# Side-chain swaps in a nanobody against a bacterial anti-sigma factor antagonist

The surface this nanobody covers on its target, a bacterial anti-sigma factor antagonist, is built from helices and the loops beside them. It exposes leucine, valine and phenylalanine side chains among small polar residues and several charged ones. All structures and effects described here are computed, and none has been checked by experiment.

Target sequence: MTVSLRGTREVRDKYQIFRLTGLLDAFSEPTFCKVIEGYVEQGPKDVIISLAQIDFIDSSGLGALVKLVKKAKTEGGSLQIVTNARVTQTVKLVRLEKFFSLRSTLEAAIEYLEKA

Starting nanobody: QVQLQESGGGLVQPGGSLRLSCAASGFTFSSSIFSWVRQAPGEGREWVSSIFPDPNYTWYADSVKGRFTIARDNVKNTLYLLMDSLKSDDTAVYYCAKYNASRTPPPGYYWGQGTQVTVSS

The two are predicted to dock like this:
Amino acid sequence: MTVSLRGTREVRDKYQIFRLTGLLDAFSEPTFCKVIEGYVEQGPKDVIISLAQIDFIDSSGLGALVKLVKKAKTEGGSLQIVTNARVTQTVKLVRLEKFFSLRSTLEAAIEYLEKA
Amino acid sequence: QVQLQESGGGLVQPGGSLRLSCAASGFTFSSSIFSWVRQAPGEGREWVSSIFPDPNYTWYADSVKGRFTIARDNVKNTLYLLMDSLKSDDTAVYYCAKYNASRTPPPGYYWGQGTQVTVSS
Repeated sequence: MTVSLRGTREVRDKYQIFRLTGLLDAFSEPTFCKVIEGYVEQGPKDVIISLAQIDFIDSSGLGALVKLVKKAKTEGGSLQIVTNARVTQTVKLVRLEKFFSLRSTLEAAIEYLEKA
Repeated sequence: QVQLQESGGGLVQPGGSLRLSCAASGFTFSSSIFSWVRQAPGEGREWVSSIFPDPNYTWYADSVKGRFTIARDNVKNTLYLLMDSLKSDDTAVYYCAKYNASRTPPPGYYWGQGTQVTVSS
């Protein structure tokens, strides 16, 4: 089966990590959002989504990230996003940099959650 | 072809209200992020507000928060800016902008032609 967005999930005691590769766009976003929302409902409420290896994100993908930030907050947790240069540029262009918790590395995101 | 056409600008007194509209065609409106951006004479462009495909997700510049409301009608493919309690500092050309997420060319905005809003006593 050929898919445009791939990911792995790692569960730790108080948070969970999703590492994504490929395209986060109108085609991949519905399944991505549904899957992550399910894991937030059933598992740790603090979430790291790594986009370090993402090749492309469009407005649907950004919308999915906004929905997931709000979902995590509603469940009593938070969403940390590991970014790359392209994702950071896109987030700044649409003026969402204050809405997202962007981290430069996965290690920085983990440190943030472990100190909280 | 992306088409954005603003309307609803005009001359109003301070404290007055206006509703701007942006008619859109040539793309899938319901999946797009939109912004209103304004430009006063002799100034650079200033971001005003944005709205996501889900109209419940909106974002405002501090200078307009509480006074302006961005809205969209996904059936009519129309973006709105409801402006209340207008001040002279709100005088500007107001542009409707659609976020372009294309890999080629690089991400950016498509712009309309703008509509003039003038607030004077």

Numbering runs sequentially along each chain, without an antibody scheme. At the start, the binder's CDR1 lies against target S59, and CDR2 covers target V66, K67, K70, R95, L96 and F99. CDR3 reaches from target L23, F56 and D58 across to L93 and V94, while the binder's framework W47 rests on target R95.

## Y109R

The Y109R mutant is predicted to bind more loosely than the starting design. In CDR3, Y109 lies against target L93 and hydrogen-bonds to its backbone. With arginine there, the complex cannot be placed reliably, so we have no new contacts to read. A charged side chain may be a poor partner for that leucine, and the tyrosine stays.

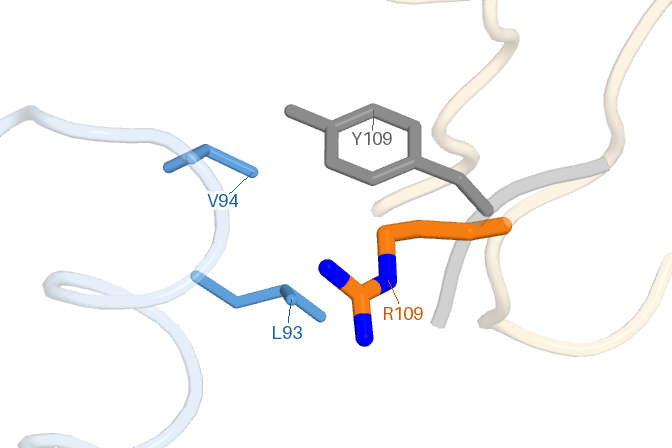
Y109R laid onto the earlier design's pose, with the old side chain gray, the new one orange, and target L93 and V94 blue. Each close-up shows one of several predicted models, with close polar atoms joined by dashes; the description keeps to bonds found in a majority of the models.

## F52Y

Carrying F52Y, the binder is predicted to bind far worse than the starting design. F52 in CDR2 sits against target V66 and L96, and the mutant has no trustworthy pose. The swap adds only a hydroxyl, so I infer that this greasy spot has neither the room nor a hydrogen-bonding partner for it.

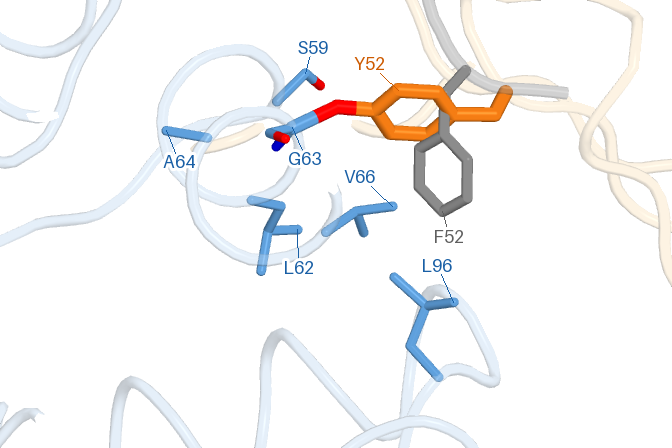
F52Y among target S59, L62, G63, A64, V66 and L96.

## A101G

With A101G on the binder, predicted binding is flat against the starting design. The CDR3 alanine leans on target D58, whereas glycine only grazes target F56 and D58. The methyl group apparently contributes little, but removing it gains nothing, so alanine stays.

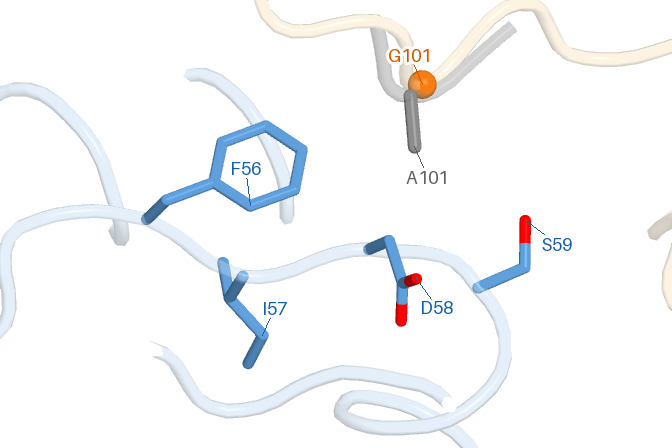
A101G beside target F56, I57, D58 and S59.

## I33L

The computed affinity of the I33L mutant comes out ahead of the starting design. Isoleucine at this CDR1 position touches target S59, and leucine reaches target V94 as well. Binder W59 also gains packing and a backbone hydrogen bond with target V94 while losing target F99, and binder A101 picks up target F56.

Moving the side chain's branch point one carbon outward plausibly lets both L33 and W59 settle around the target valine. This mutant becomes the best design so far.

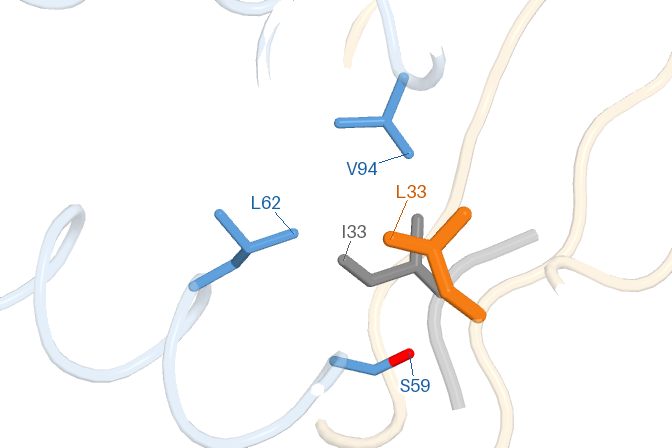
I33L with target S59, L62 and V94.

## F52L

When F52L is introduced into the best design so far, modelled binding improves. In this background the phenylalanine touches target L62, G63, V66 and L96. Leucine keeps only G63 and V66, and binder L33 stops packing against target S59.

These losses don't explain the gain. Perhaps the rigid ring is a little bulky for this stretch of helix, and leucine offers a hydrophobic surface that fits more easily. L52 is carried forward.

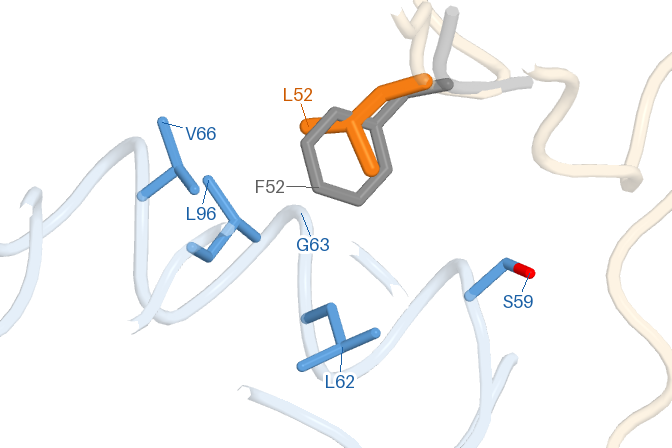
F52L facing target S59, L62, G63, V66 and L96.

## Y57F

Under Y57F, expected affinity moves upward from the best design so far. The CDR2 tyrosine lies against target V66, K67 and K70. Phenylalanine keeps V66 and K70, leaves K67, and meets target L96 and F99. Without a hydroxyl to keep solvated, the ring seems free to lean toward the more hydrophobic part of the site. The swap is kept.

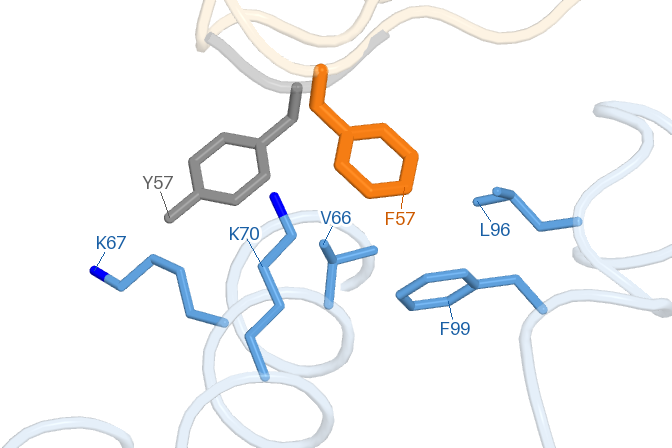
Y57F among target V66, K67, K70, L96 and F99.

## L33P

L33P is expected to make a far looser binder than the best design so far. Here L33 packs against target V94 and hydrogen-bonds through its own backbone to target S59. The proline mutant gives no dependable pose. Proline has no amide hydrogen, constrains the backbone and lacks leucine's reach, any of which could disturb how CDR1 sits.

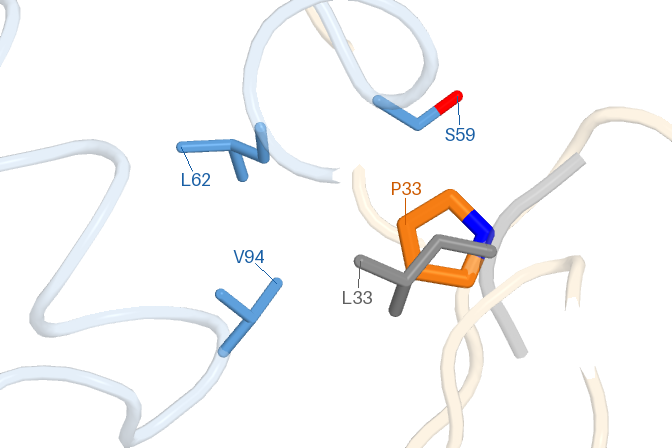
L33P near target S59, L62 and V94.

## G108I

Carrying G108I, the nanobody is expected to bind like the best design so far. Glycine at this CDR3 position only brushes target L93, and the much larger isoleucine does the same. Added hydrophobic bulk presumably earns little unless it is buried against the target. Glycine stays.

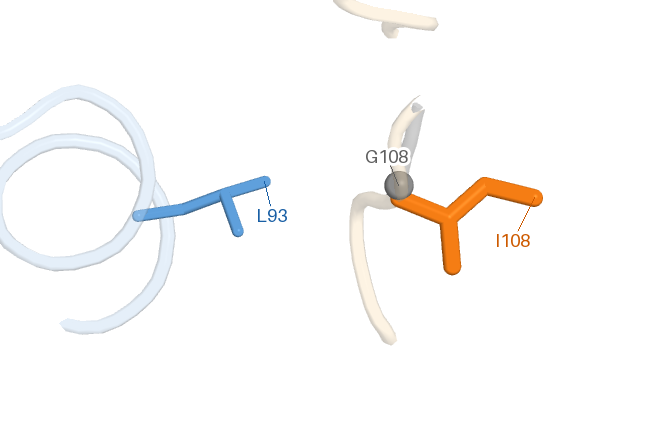
G108I next to target L93.

## Y99F

Y99F on the binder sends predicted binding up relative to the best design so far. The CDR3 tyrosine contacts target T90, L93 and V94, and phenylalanine retains these while adding target D58. Burying a hydroxyl costs energy unless it finds a good partner, and this one shows no hydrogen bond to the target. Removing that cost is a reasonable explanation, and the swap is carried forward.

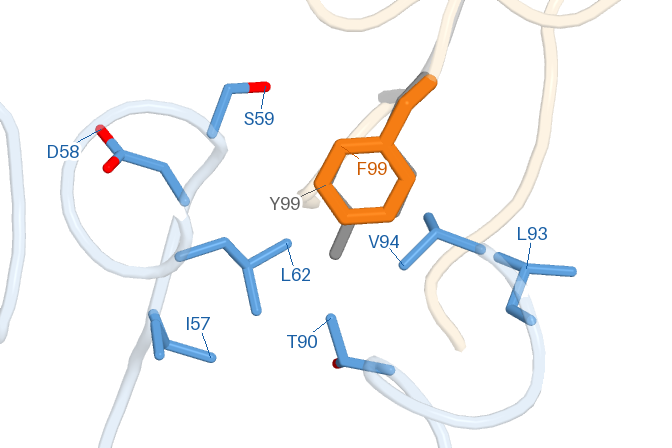
Y99F surrounded by target residues including D58, T90, L93 and V94.

## L52D

Set against the best design so far, the computed affinity of L52D comes out far behind. Leucine rests on target V66, while aspartate loses it and only skims target S59 and G63. Binder L33 trades its backbone hydrogen bond to target S59 for packing, and binder F99 loses target D58. The likely trouble is a carboxylate giving up water to face a nonpolar surface, in keeping with the result for tyrosine here.

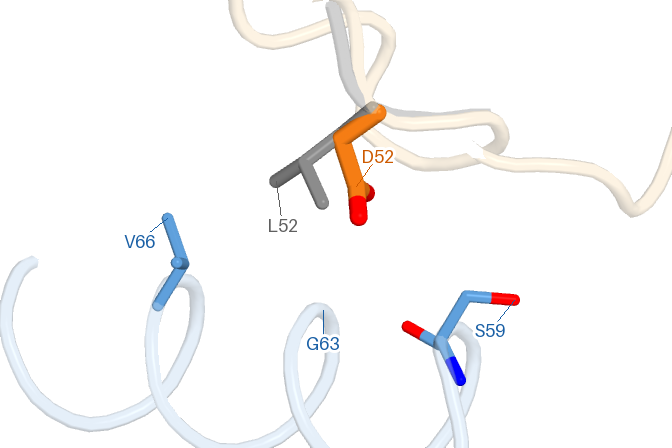
L52D opposite target S59, G63 and V66.

## S50G

Introducing S50G into the best design so far leaves modelled binding essentially unchanged. This CDR2 serine makes only glancing contact with target V94, and glycine makes no lasting contact at all. There seems to be little to lose, and the serine is retained.

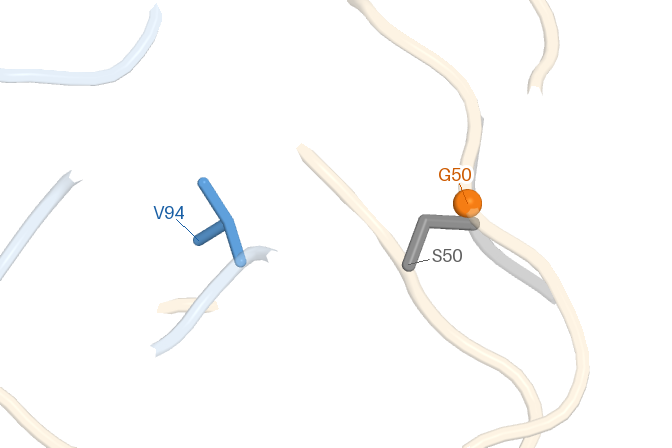
S50G near target V94.

## D54S and P105G

Under D54S and P105G together, predicted affinity rises above the best design so far. In CDR2, D54 has no persistent target contact, and serine just brushes target G63. In CDR3, P105 packs against target R86, whereas glycine hydrogen-bonds to that arginine through its own backbone.

Elsewhere, binder L52 and P55 gain packing against target G63, the backbone hydrogen bond to target S59 passes from binder L33 to S31, and binder F57 loses target L96. Glycine may let CDR3 turn its backbone toward the arginine, and serine may let CDR2 approach the helix. Neither swap is tested alone, so the credit belongs to the pair, and both are kept.

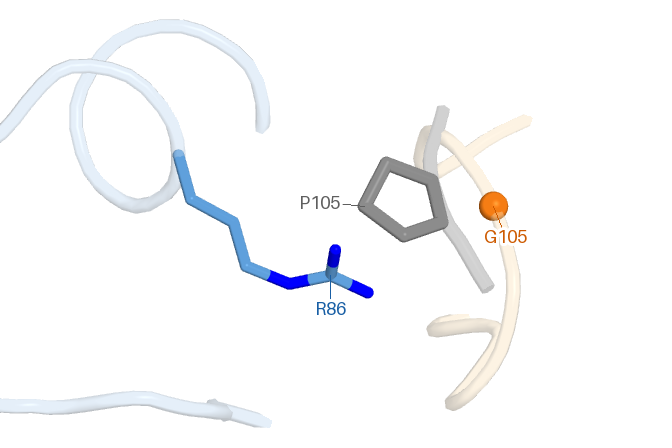
P105G beside target R86.

## Y109I

In predicted affinity, the Y109I mutant is probably indistinguishable from the best design so far. Isoleucine still packs against target L93 but cannot make the tyrosine's hydrogen bond, and binder S31 and F99 lose their contacts with target S59. Taken with Y109R, this suggests that hydrophobic contact with the target leucine matters more than the hydrogen bond. Tyrosine stays.

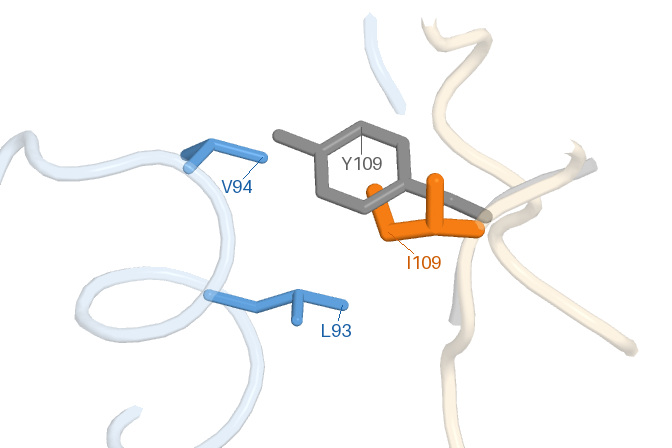
Y109I with target L93 and V94.

## S54E

Carrying S54E, the binder is predicted to bind about as well as the best design so far. Serine grazes target G63, and glutamate grazes target G63 and K67 without forming a salt bridge. The position appears peripheral and tolerates a negative charge, so I would hesitate to attribute the earlier paired gain to charge removal. Serine is retained.

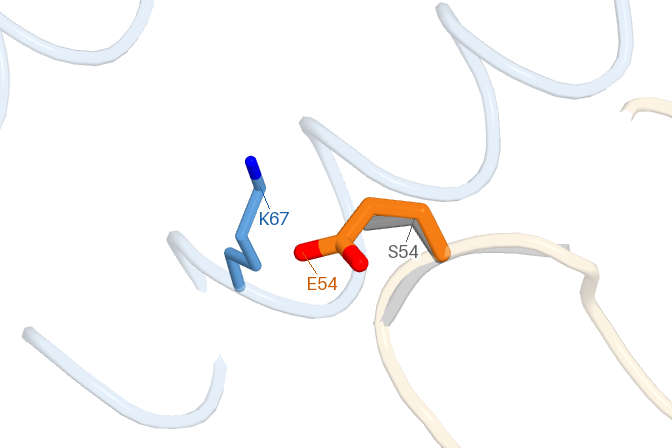
S54E near target K67.

## L33Y

With L33Y on the binder, computed binding drops far below the best design so far. Tyrosine keeps leucine's contact with target V94 and even hydrogen-bonds to its backbone, and binder F57 regains target L96. However, binder W59 loses its packing against target V94, and binder L52 loses target G63. My reading is that the large ring displaces its neighbours, at a cost that a new hydrogen bond cannot repay.

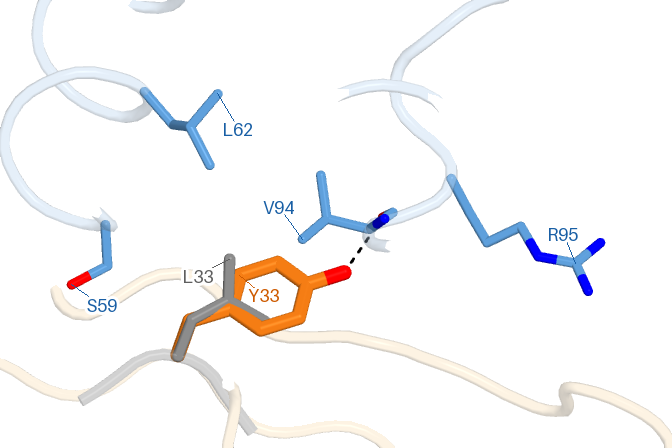
L33Y among target S59, L62, V94 and R95.

## A101L

The expected affinity of A101L falls far behind the best design so far. Alanine now touches target F56 and D58, and its backbone hydrogen-bonds to target R86. Leucine keeps the packing but loses that bond. Binder S31 also loses its bond to target S59, and binder F99 comes off target D58 and S59. Since glycine is tolerated in the starting design, this looks like a size limit, with leucine wedging the loop away from the surface.

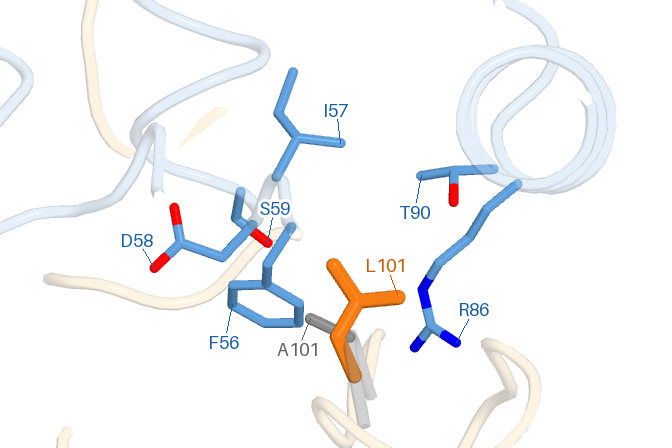
A101L against target F56, I57, D58, S59, R86 and T90.

## L52F

When L52F puts phenylalanine back into the best design so far, predicted binding weakens. Leucine touches target G63 and V66, and the ring adds target L62 and L96. Once more, the contacts alone don't account for the result. The preference for leucine holds in both backgrounds, which suggests that fit matters more here than breadth of contact. Leucine stays.

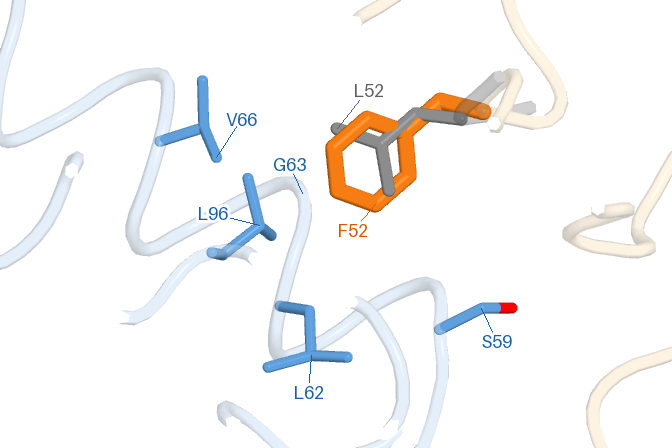
L52F facing target S59, L62, G63, V66 and L96.

## I33L, F52L, D54S, Y57F, Y99F and P105G together

The best design overall carries these six swaps. It is predicted to bind far better than the start, and its interface is modelled with confidence.

Final nanobody: QVQLQESGGGLVQPGGSLRLSCAASGFTFSSSLFSWVRQAPGEGREWVSSILPSPNFTWYADSVKGRFTIARDNVKNTLYLLMDSLKSDDTAVYYCAKFNASRTGPPGYYWGQGTQVTVSS

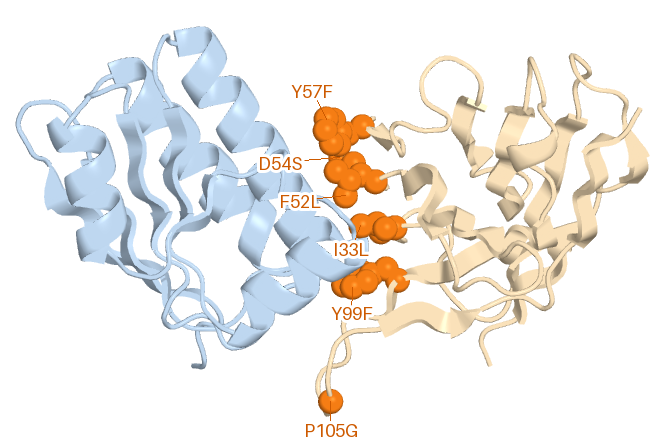
The whole final complex, with the target pale blue, the binder pale orange, and the side chains that differ from the start as orange spheres.

## What this target wants from a binder

The predictions favor hydrophobic side chains of well-matched size on two neighbouring patches. Around target T90, L93 and V94, that means leucine at binder position 33, phenylalanine at 99, and tyrosine or isoleucine at 109. Around target G63 and V66, it means leucine at binder position 52 and phenylalanine at 57. Binder W47 and W59 lie against target R95, with W59 also hydrogen-bonding to the target backbone, though neither is varied here.

Near target R86, the favored CDR3 has small residues, with the backbones of binder A101, S102 and G105 all hydrogen-bonding to the arginine. The support for G105 comes only in combination with S54. Binder R103, also untested, adds a salt bridge to target D25. Binder positions 50, 54 and 108 appear indifferent to the single swaps tried.

The predictions argue against ring hydroxyls at binder positions 52, 57 and 99, aspartate at 52 and arginine at 109. They also disfavor proline at 33 and excess bulk at 33, 52 or 101, even where the larger side chain makes additional contacts.